# Fitting an antibody to a ribosome silencing factor

The site considered here, on the ribosome silencing factor of *Desulfurella*, mixes aromatic and aliphatic side chains with charged ones. A partner must cover the nonpolar surface while compensating the polar groups it separates from water. An antibody Fv was edited against this site, each variant being built from the current lead, the best design so far. All structures and outcomes came from computation, not experiment.

Target: MNEILNILCEKKIENIKIIDMRRIQVLFDYFIIGTSNSLNQSLACIDELDKLNAINHVESDDKGDWILIDTGSTIVHLFSESKRKEIDLEYLWKDMPIETFKCK

Starting antibody: VH: QVQLVQSGAEVKKPGASVKLSCKASGFTDTTQIYSWVRQAPGQGLEWMGEIIAPARAANYAQKFQGRVTITADTSTSTAYMELSSLRSEDTAVYYCARVAIYVDEDSDEPSIRYIDSWGQGTLVTVSS VL: DIQMTQSPSSLSASVGDKVTITCHASQGIYNHLAWYQQKPGKAPKPLIYAASKLQSGVPSRFSGGGSGADYTLTISSLQPEDFATYYCQQSYSMYSTFGQGTKVEIK

A model of the two together, with the target as the first chain:
């Protein structure tokens, strides 16, 4: 997980949140949620994660406003700002432990 | 037009499982959020759970945790609900529903989810 | 879980009457409330979302109101086609819940 977070910070992903999903019955342990300002920024994250052989699956909507990167135990969500507000995963799971990750 | 078409009626014995399907048309892109709601004869609506298909994350009502599994296939716009260890009180009409999101662009308030389309319902009968 | 209690459980009214149905949540739900209409043998139909917003195609005689834990659905002039059962639903919690329903009968 630290390698994933370092890549997101390196690519200037903003407002990174970690949601601990282990208390509910899902097939993974964590969401990482971040704001991407462009499709190119998101693709750069994917390329670096792929170099780590960390990616099981990538899904995207048509515009790249919501990209899911499945790394196994951690699911990374890269949103545009407007799509992040619309989907609002942080609010849906507000009763789960949520941590703000500060980039160095 | 948005349509949700569900699989046909099922008759099951106690202890069996059932898997229902729900195919959406007219919602072929972006955010696919499905809810499953059941209604026993003469009773009210009972929320079973929902799935945010792109997030691969489902929430289940506590009553059904351990017995229900909700999945979705975004490529075919199809949601599924499987209910195991069936009992006679599971006899009901099972609805799939499409969940929409309202966003107030002029405020910082959270988005609001609601059902904007319902499937026709699938009768599941559990009897000896 | 958030308990949703509708009042009354049933009512009879005449065509043209004003009908008000209430929905009480066991805690504040911040307008995360919707209303649905269901006729016998049919799937439910959306009416109101976000407490007060009218779903497309729903007649303007329907309106929603309230805030906090207490919400209302109002039919300003009851029509024969409004004979149905009405349900509220909260979507504030990750575990959504419905009210028990209110049956509206035409006298």
């Amino acid at each position: 997980m630290n390698e994933i977070l370092n890549i997101l910070c390196e690519k200037k992903i903003e407002n990174i949140k970690i949601i601990d999903m282990r208390r509910i019955q899902v097939l993974f342990d964590y969401f990482i949620i971040g704001t991407s300002n462009s499709l190119n920024q998101s693709l750069a994250c994917i390329d670096e994660l792929d170099k780590l052989n960390a990616i099981n699956h990538v899904e995207s909507d048509d515009k790249g406003d919501w990209i899911l990167i499945d790394t196994g135990s951690t699911i990374v969500h890269l949103f545009s700002e407007s799509k992040r507000k619309e989907i609002d995963l942080e609010y849906l799971w507000k009763d789960m432990p949520i941590e703000t990750f500060k980039c160095k | 037009q948005v349509q949700l078409v569900q699989s046909g009626a099922e008759v099951k014995k106690p202890g069996a499982s059932v898997k229902l399907s729900c195919k959406a048309s007219g919602f072929t892109d972006t955010t696919q959020i499905y809810s499953w709601v059941r209604q026993a004869p003469g009773q009210g609506l009972e929320w079973m759970g929902e799935i945010i298909a792109p997030a691969r994350a489902a929430n289940y009502a506590q009553k059904f945790q351990g017995r229900v599994t909700i999945t979705a296939d975004t490529s075919t716009s199809t949601a599924y609900m499987e209910l195991s260890s069936l009992r006679s009180e599971d006899t009901a009409v099972y609805y799939c529903a499409r969940v929409a999101i309202y966003v107030d662009e002029d405020s910082d308030e959270p988005s609001i989810r609601y059902i904007d389309s319902w499937g026709q319902g699938t009768l599941v009968t559990v009897s000896s | 879980d958030i308990q949703m209690t509708q009042s009354p459980s049933s009512l009879s009214a005449s065509v043209g009457d004003k009908v008000t149905i209430t929905c009480h949540a066991s805690q504040g739900i911040y307008n995360h409330l919707a209303w649905y209409q269901q006729k016998p043998g049919k799937a439910p139909k959306p009416l109101i979302y976000a407490a007060s917003k009218l779903q497309s195609g729903v007649p303007s005689r329907f309106s929603g109101g309230g805030s906090g834990a207490d919400y209302t659905l109002t039919i300003s002039s009851l029509q024969p086609e409004d004979f149905a059962t009405y349900y509220c639903q909260q979507s504030y919690s990750m575990y959504s819940t419905f009210g028990q329903g209110t049956k509206v009968e035409i006298k």

The prefixes H: and L: mark the antibody's heavy and light chains, and unprefixed residues belong to the target. Numbering is sequential along each chain.

## 1. Valine in CDR-H2

H:Pro54Val replaced a proline that rested against Trp66. The predicted result was a sharp deterioration in binding. Valine still touched Trp66, so the contacts did not explain the loss; its branching close to the backbone may have suited the loop poorly.

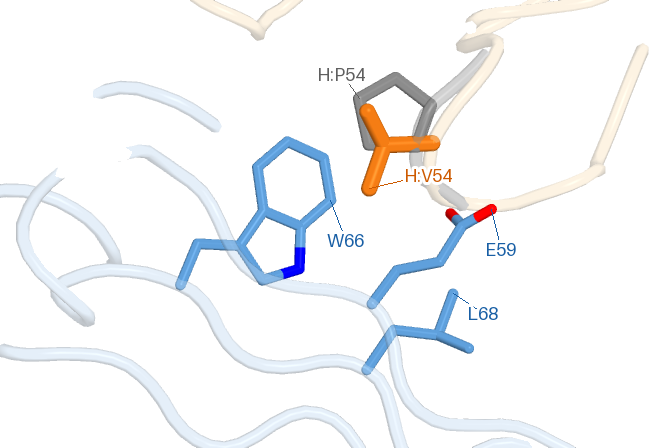
H:Pro54Val near Glu59, Trp66 and Leu68, with the old side chain gray, the new one orange and target residues blue. Dashes in these pictures mark polar contacts in a single prediction; the description keeps to bonds found in a majority of the models.

## 2. Charges in CDR-L3

H:Ala55Leu and H:Asp104Pro changed residues that met Trp66 and grazed Lys85, respectively. L:Met94Glu replaced a methionine among Ile24, Leu92, Trp93 and Met96, and L:Tyr95Arg a tyrosine grazing Ile24. Together they made a likely poorer binder.

H:Leu55 reached Phe31 and Trp93, but H:Pro104 and L:Arg95 made no lasting contact. L:Glu94 kept only Leu92 and lay near Asp95, probably trading nonpolar packing for repulsion.

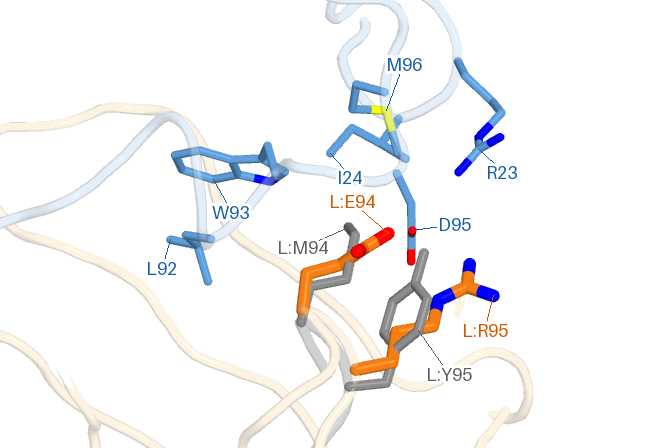
L:Met94Glu and L:Tyr95Arg near Ile24, Leu92, Trp93 and Asp95.

## 3. Around Tyr91

H:Pro110Leu and L:Tyr92Asp altered two neighbors of Tyr91, the latter also touching Lys94. H:Glu50Lys changed a residue skimming Leu92, and H:Glu105Asp one without steady contact. This variant was predicted to bind less well.

H:Lys50 met Leu92, while L:Asp92 hydrogen-bonded to Tyr91 and paired with Lys94. However, H:Leu110 left Tyr91 and H:Ser111 lost its backbone bond to Asp88, suggesting a disturbed CDR-H3.

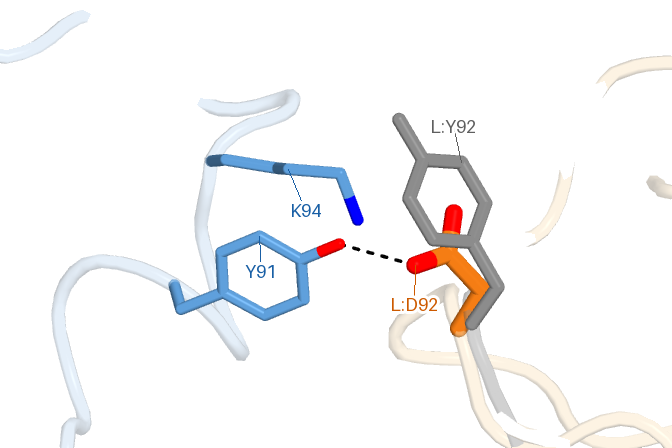
L:Tyr92Asp beside Tyr91 and Lys94.

## 4. Leucine and phenylalanine

H:Pro110Leu was paired with L:Tyr92Phe, changing the same two neighbors of Tyr91. In the prediction, this binder fell far short of the current lead.

L:Phe92 made only a backbone hydrogen bond to Tyr91. H:Leu110 again lost contact, and the backbone bonds from H:Ser107 to Lys85 and H:Ser111 to Asp88 disappeared. Proline's rigidity may have organized this loop, though its replacement was never tested alone.

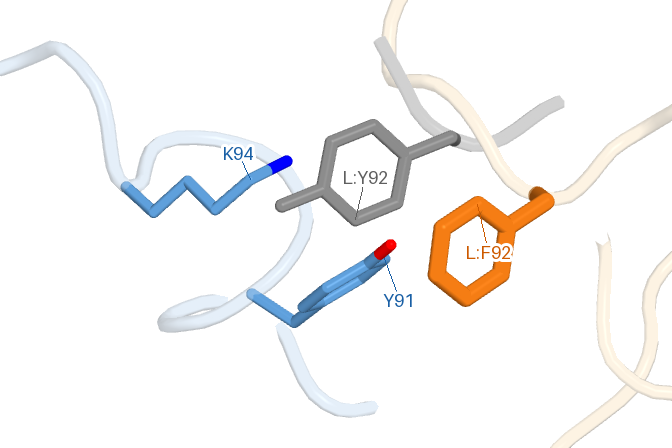
L:Tyr92Phe beside Tyr91 and Lys94.

## 5. Histidine in CDR-H1

H:Thr30His replaced a threonine that only brushed Asp61. Adopting it improved predicted binding, and the variant became the current lead.

Histidine lay against Glu59, Ser60 and Asp61 and hydrogen-bonded to Glu59, as H:Thr74 now did too. Its longer reach and ring NH probably suited this acidic edge.

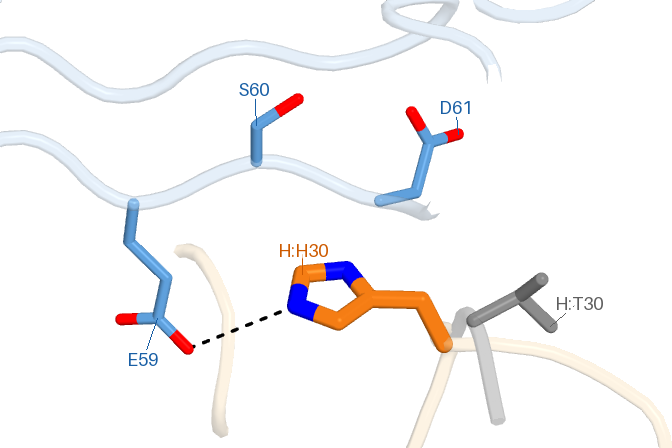
H:Thr30His beside Glu59, Ser60 and Asp61.

## 6. Edits across three loops

H:Pro54Leu and L:His32Phe changed partners of Trp66 and Tyr91, respectively. L:Ser93Tyr replaced a residue without steady contact, and L:Tyr95His one grazing Ile24. The computed verdict was a large loss of binding. The antibody could not be placed reliably on the target, leaving the cause unresolved.

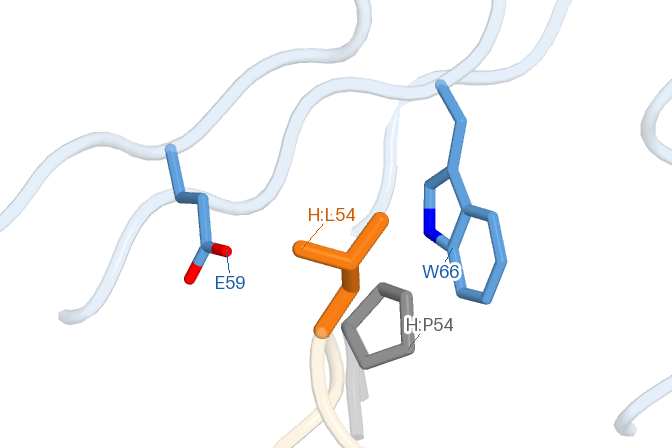
H:Pro54Leu near Glu59 and Trp66, with the variant laid onto the earlier design's pose.

## 7. Edits across four loops

H:Thr31Ile changed a contact with Ile87, and H:Asn59Tyr a hydrogen-bond partner of Trp93. H:Val103His lay against Lys85 and Glu86, and L:Tyr92Asp against Tyr91 and Lys94. The combination was likely a better binder, and all four edits were carried forward.

H:Ile31 and H:His103 kept their predecessors' partners, H:Tyr59 covered Leu92 and Trp93, and L:Asp92 hydrogen-bonded to Tyr91. The H:Ala58 backbone gained a bond to Gln25. Greater nonpolar coverage may have helped, but no edit could be credited individually.

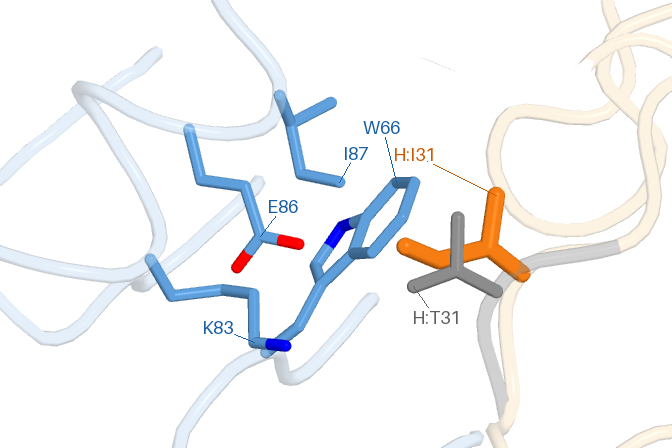
H:Thr31Ile near Trp66, Glu86 and Ile87.

## 8. Arginine in CDR-L1

L:His32Arg replaced a ring lying against Tyr91. The variant was expected to bind more weakly than the current lead.

Arginine still met Tyr91, and L:Asp92 gained a salt bridge to Lys94, while H:Ala58 lost its bond to Gln25. The local contacts offered little explanation, although a flexible arginine may cost more to immobilize than histidine.

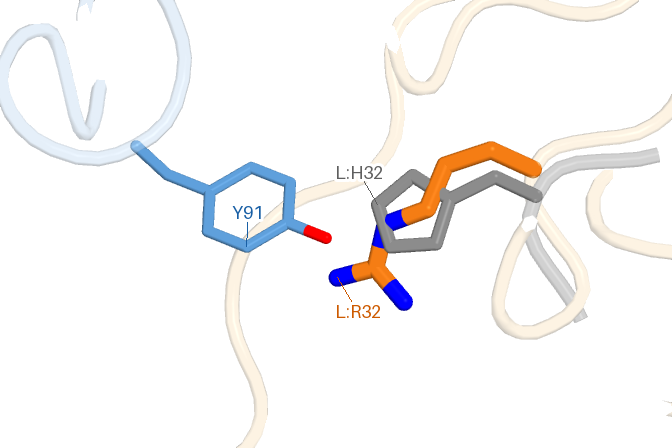
L:His32Arg beside Tyr91.

## 9. Three arginines and a glycine

H:Pro54Arg and H:Ala58Arg changed partners of Trp66 and Gln25. L:Asp92Gly replaced a residue bonded to Tyr91 and Lys94, and L:Met94Arg one touching Ile24 and Trp93. This binder was predicted to underperform the current lead by a wide margin.

No dependable binding geometry emerged. Placing charges against nonpolar surface was one possible cause.

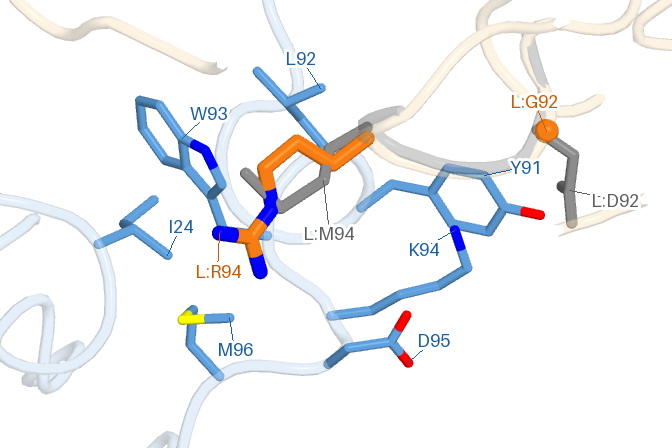
L:Met94Arg and L:Asp92Gly near Ile24, Tyr91, Trp93 and Lys94, overlaid on the earlier design's pose.

## 10. Phenylalanine with three reversions

H:Pro54Phe, at Trp66, accompanied H:His30Thr at Asp61, H:Tyr59Asn at Leu92 and Trp93, and H:His103Val at Lys85 and Glu86. Taking on these edits left predicted binding about the same, and the current lead stayed.

H:Phe54 spread across Glu59, Ser60, Trp66 and Leu68. H:Thr30 made only glancing contacts, H:Asn59 bonded to Trp93 again, and H:Val103 kept the same partners. Broader packing by the ring may have offset a cost of the reversions.

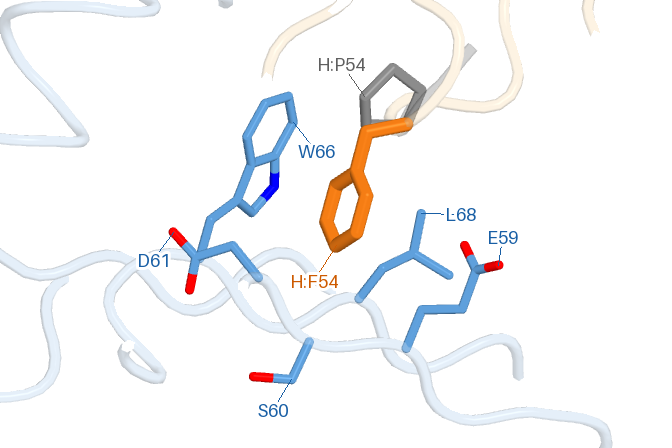
H:Pro54Phe near Glu59, Ser60, Trp66 and Leu68.

## 11. Methionine with three reversions

H:Pro54Met replaced the proline at Trp66, again with H:His30Thr, H:Tyr59Asn and H:His103Val. Modelled binding held roughly steady, and the edits were not kept.

Methionine reached Glu59, Ser60, Trp66 and Ile67. Its resemblance to phenylalanine in the same background suggested room for a long nonpolar side chain, aromatic or not.

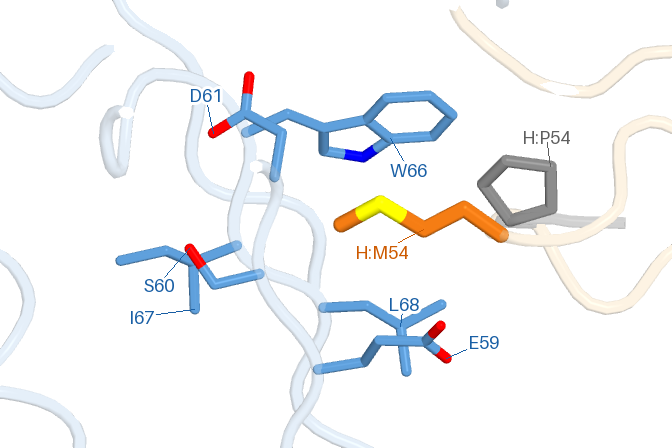
H:Pro54Met near Glu59, Ser60, Trp66 and Ile67.

## 12. Longer heavy-chain side chains

H:Ile31Met changed the contact with Ile87, and H:Ala55Arg replaced an alanine loosely surrounded by Phe31, Trp66, Leu68, His77 and Trp93. The pair gave what was likely a far poorer binder.

Its position on the target was uncertain. Arginine may have been too large and polar for that hollow, though the methionine could have contributed.

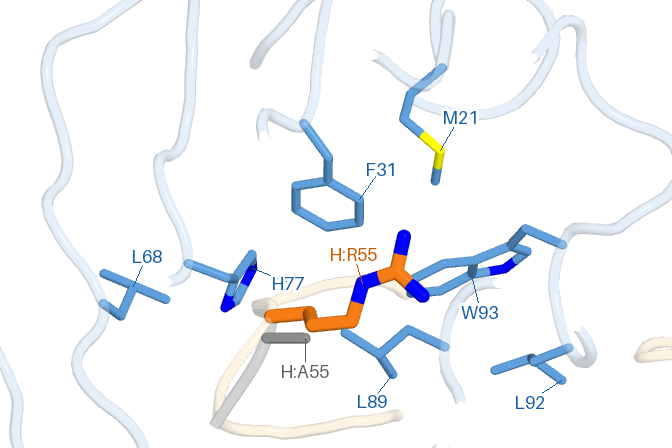
H:Ala55Arg near Phe31, Leu68, His77 and Trp93, overlaid on the earlier design's pose.

## 13. Neutral polar side chains

H:Ala55Gln faced the same hollow, and H:Arg56Ser replaced an arginine touching Leu68 and paired with Asp70. L:Asp92Ser changed the partner of Tyr91 and Lys94, and L:Tyr95Asn a residue grazing Ile24. This variant was computed to bind much more weakly.

H:Gln55 met Phe31, His77 and Leu89 and hydrogen-bonded to Trp93. Yet H:Ser56 lost the salt bridge, L:Ser92 kept only its backbone bond to Lys94, L:Asn95 had no steady partner, and H:Pro54 left Trp66. These losses plausibly outweighed the new contacts.

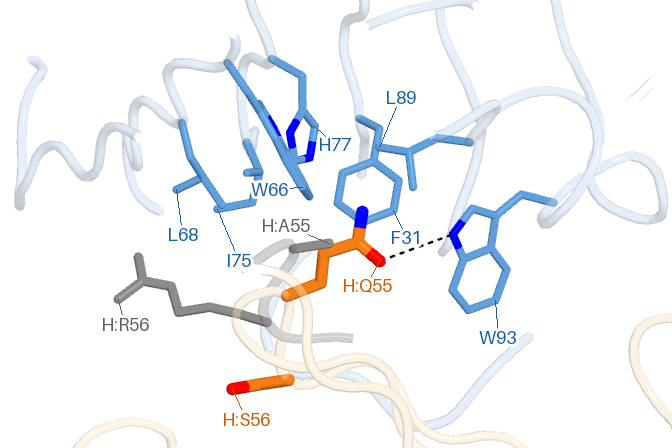
H:Ala55Gln and H:Arg56Ser near Phe31, Trp66, His77 and Trp93.

## 14. Glutamine in CDR-H2

H:Ala57Gln replaced a methyl group nestled against Phe31 and Trp93. The resulting binder trailed the current lead in predicted binding.

Glutamine touched Phe28 and Phe31 and hydrogen-bonded to His77, but gave up Trp93, and neighboring H:Ala58 lost its bond to Gln25. A small side chain probably let the loop sit more closely.

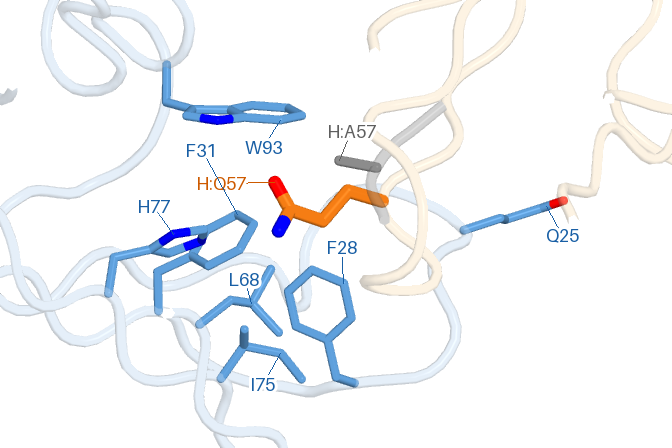
H:Ala57Gln near Gln25, Phe28, Phe31, His77 and Trp93.

## 15. Redistributing bulk in CDR-H2

H:Ile52Val shortened a side chain touching Leu92 and Trp93, while H:Pro54Phe enlarged the one at Trp66. Adopting both improved predicted binding, and the variant became the current lead.

H:Val52 merely skimmed Leu92, whereas H:Phe54 covered Glu59, Ser60, Trp66 and Leu68. H:His103 gained a bond to the Lys85 backbone. The ring's wider coverage, now without the reversions of variant 10, was a plausible reason, though the valine's share remained unknown.

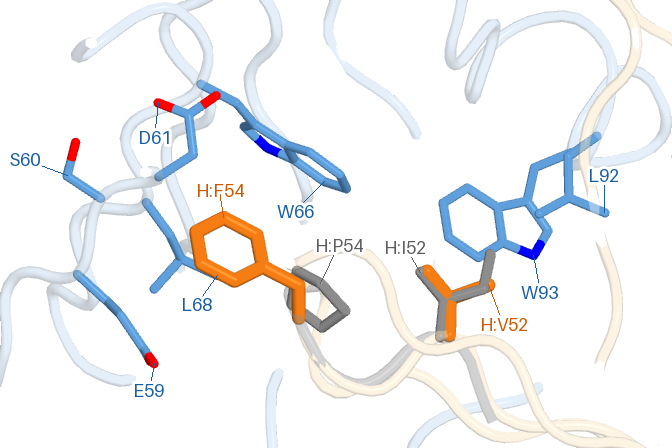
H:Pro54Phe and H:Ile52Val near Glu59, Trp66, Leu68, Leu92 and Trp93.

## 16. Conservative exchanges

H:Ala58Gly and H:Ile101Val trimmed partners of Gln25 and Ile87. H:Ser111Thr changed a residue bonded to Lys85, Glu86 and Asp88, and L:Tyr95Phe one grazing Ile24. On balance, predicted binding deteriorated.

H:Thr111 preserved the hydrogen bonds and L:Phe95 still grazed Ile24. However, H:Gly58 lost the Gln25 bond and H:Val101 no longer reached Ile87, suggesting that added flexibility and reduced packing were costly.

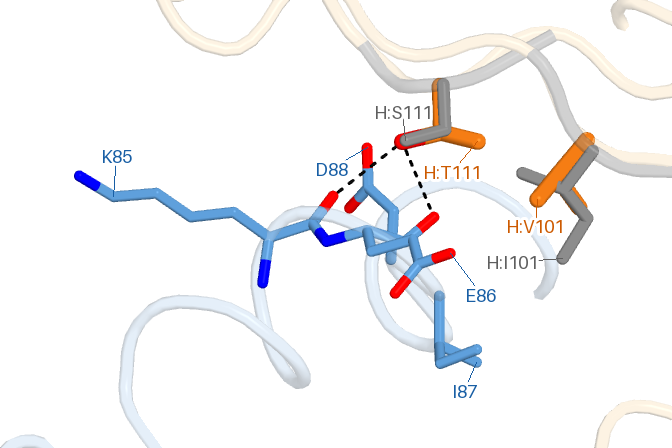
H:Ser111Thr and H:Ile101Val beside Lys85, Glu86, Ile87 and Asp88.

## 17. One arginine removed, another added

H:Arg56Asn replaced the salt-bridge partner of Glu59 and Asp70. H:Ala58Leu, H:Ile101Leu and L:His32Arg changed contacts with Gln25, Ile87 and Tyr91, respectively. The product was likely a much poorer binder than the current lead.

No reliable complex was obtained. L:His32Arg had already been unfavorable alone, and removing the charge that faced two acids may have added to the loss.

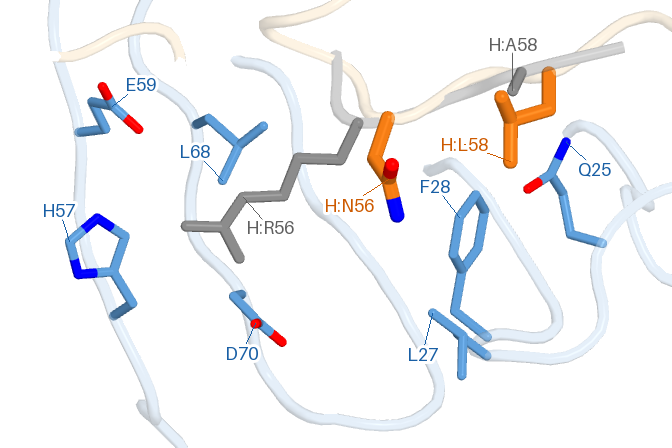
H:Arg56Asn and H:Ala58Leu near Gln25, Glu59 and Asp70, overlaid on the earlier design's pose.

## 18. Adjacent lysines

H:Ala57Lys replaced the alanine at Phe31 and Trp93, and H:Ala58Lys the one bonded to Gln25. L:Asp92Tyr changed the partner of Tyr91 and Lys94, and L:Ser93Thr a residue brushing Lys94. This variant was predicted to bind far worse.

Its placement was too uncertain to assign contacts. Crowding by H:Lys57 would fit the earlier glutamine result, but remained an inference.

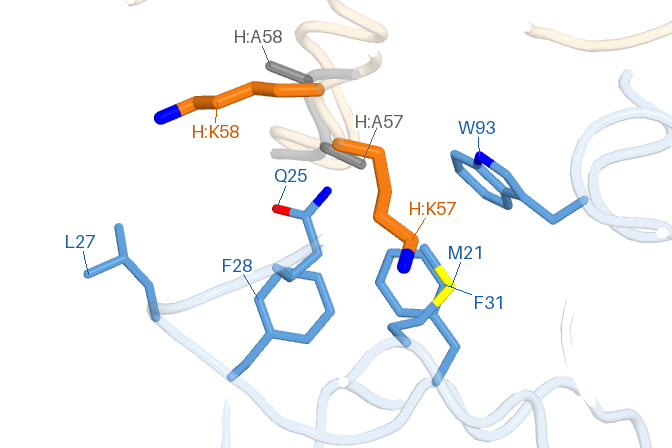
H:Ala57Lys and H:Ala58Lys near Gln25, Phe31 and Trp93, overlaid on the earlier design's pose.

## What this target wants from a binder

Variant 15 was best overall, with predicted binding far better than that of the starting antibody. It carried H:Thr30His, H:Thr31Ile, H:Ile52Val, H:Pro54Phe, H:Asn59Tyr, H:Val103His and L:Tyr92Asp.

Final antibody: VH: QVQLVQSGAEVKKPGASVKLSCKASGFTDHIQIYSWVRQAPGQGLEWMGEIVAFARAAYYAQKFQGRVTITADTSTSTAYMELSSLRSEDTAVYYCARVAIYHDEDSDEPSIRYIDSWGQGTLVTVSS VL: DIQMTQSPSSLSASVGDKVTITCHASQGIYNHLAWYQQKPGKAPKPLIYAASKLQSGVPSRFSGGGSGADYTLTISSLQPEDFATYYCQQSDSMYSTFGQGTKVEIK

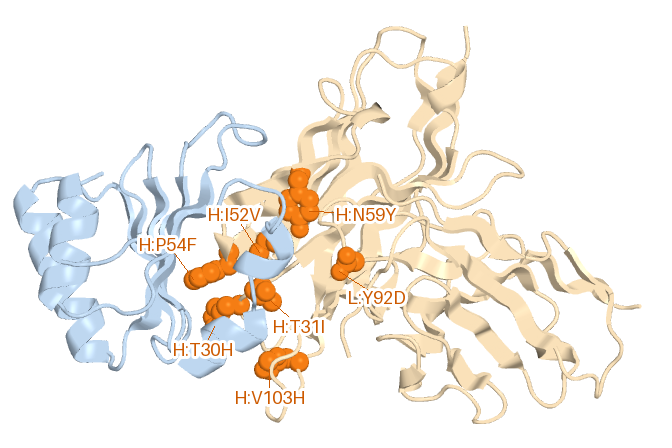
The final complex, with the target pale blue, the antibody pale orange and side chains differing from the start as orange spheres.

The predictions favored nonpolar cover matched to the available space: a broad H:Phe54 over Trp66 and Leu68, a small H:Ala57 against Phe31 and Trp93, and H:Tyr59 and L:Met94 also meeting Trp93. Aliphatic H:Ile31 and H:Ile101 covered Ile87, while the rings of H:Pro110 and L:His32 met Tyr91.

Around these contacts, they favored complementary polar groups. H:His30, the only gain traced to a single edit, finished beside Asp61 and Asp62. Positive H:Arg56 paired with Glu59 and Asp70, and negative L:Asp92 with Lys94. H:His103 and H:Ser111 hydrogen-bonded to the target's backbone around Lys85, and the H:Ala58 backbone to Gln25.

As single edits, H:Pro54Val, H:Ala57Gln and L:His32Arg were disfavored. With less certainty, because the edits came in groups, the predictions also argued against putting a charge in place of H:Ala55 or L:Met94 and against replacing H:Arg56, H:Ala58 or H:Pro110. A new hydrogen bond or salt bridge did not by itself ensure better predicted binding when established contacts were lost along the way.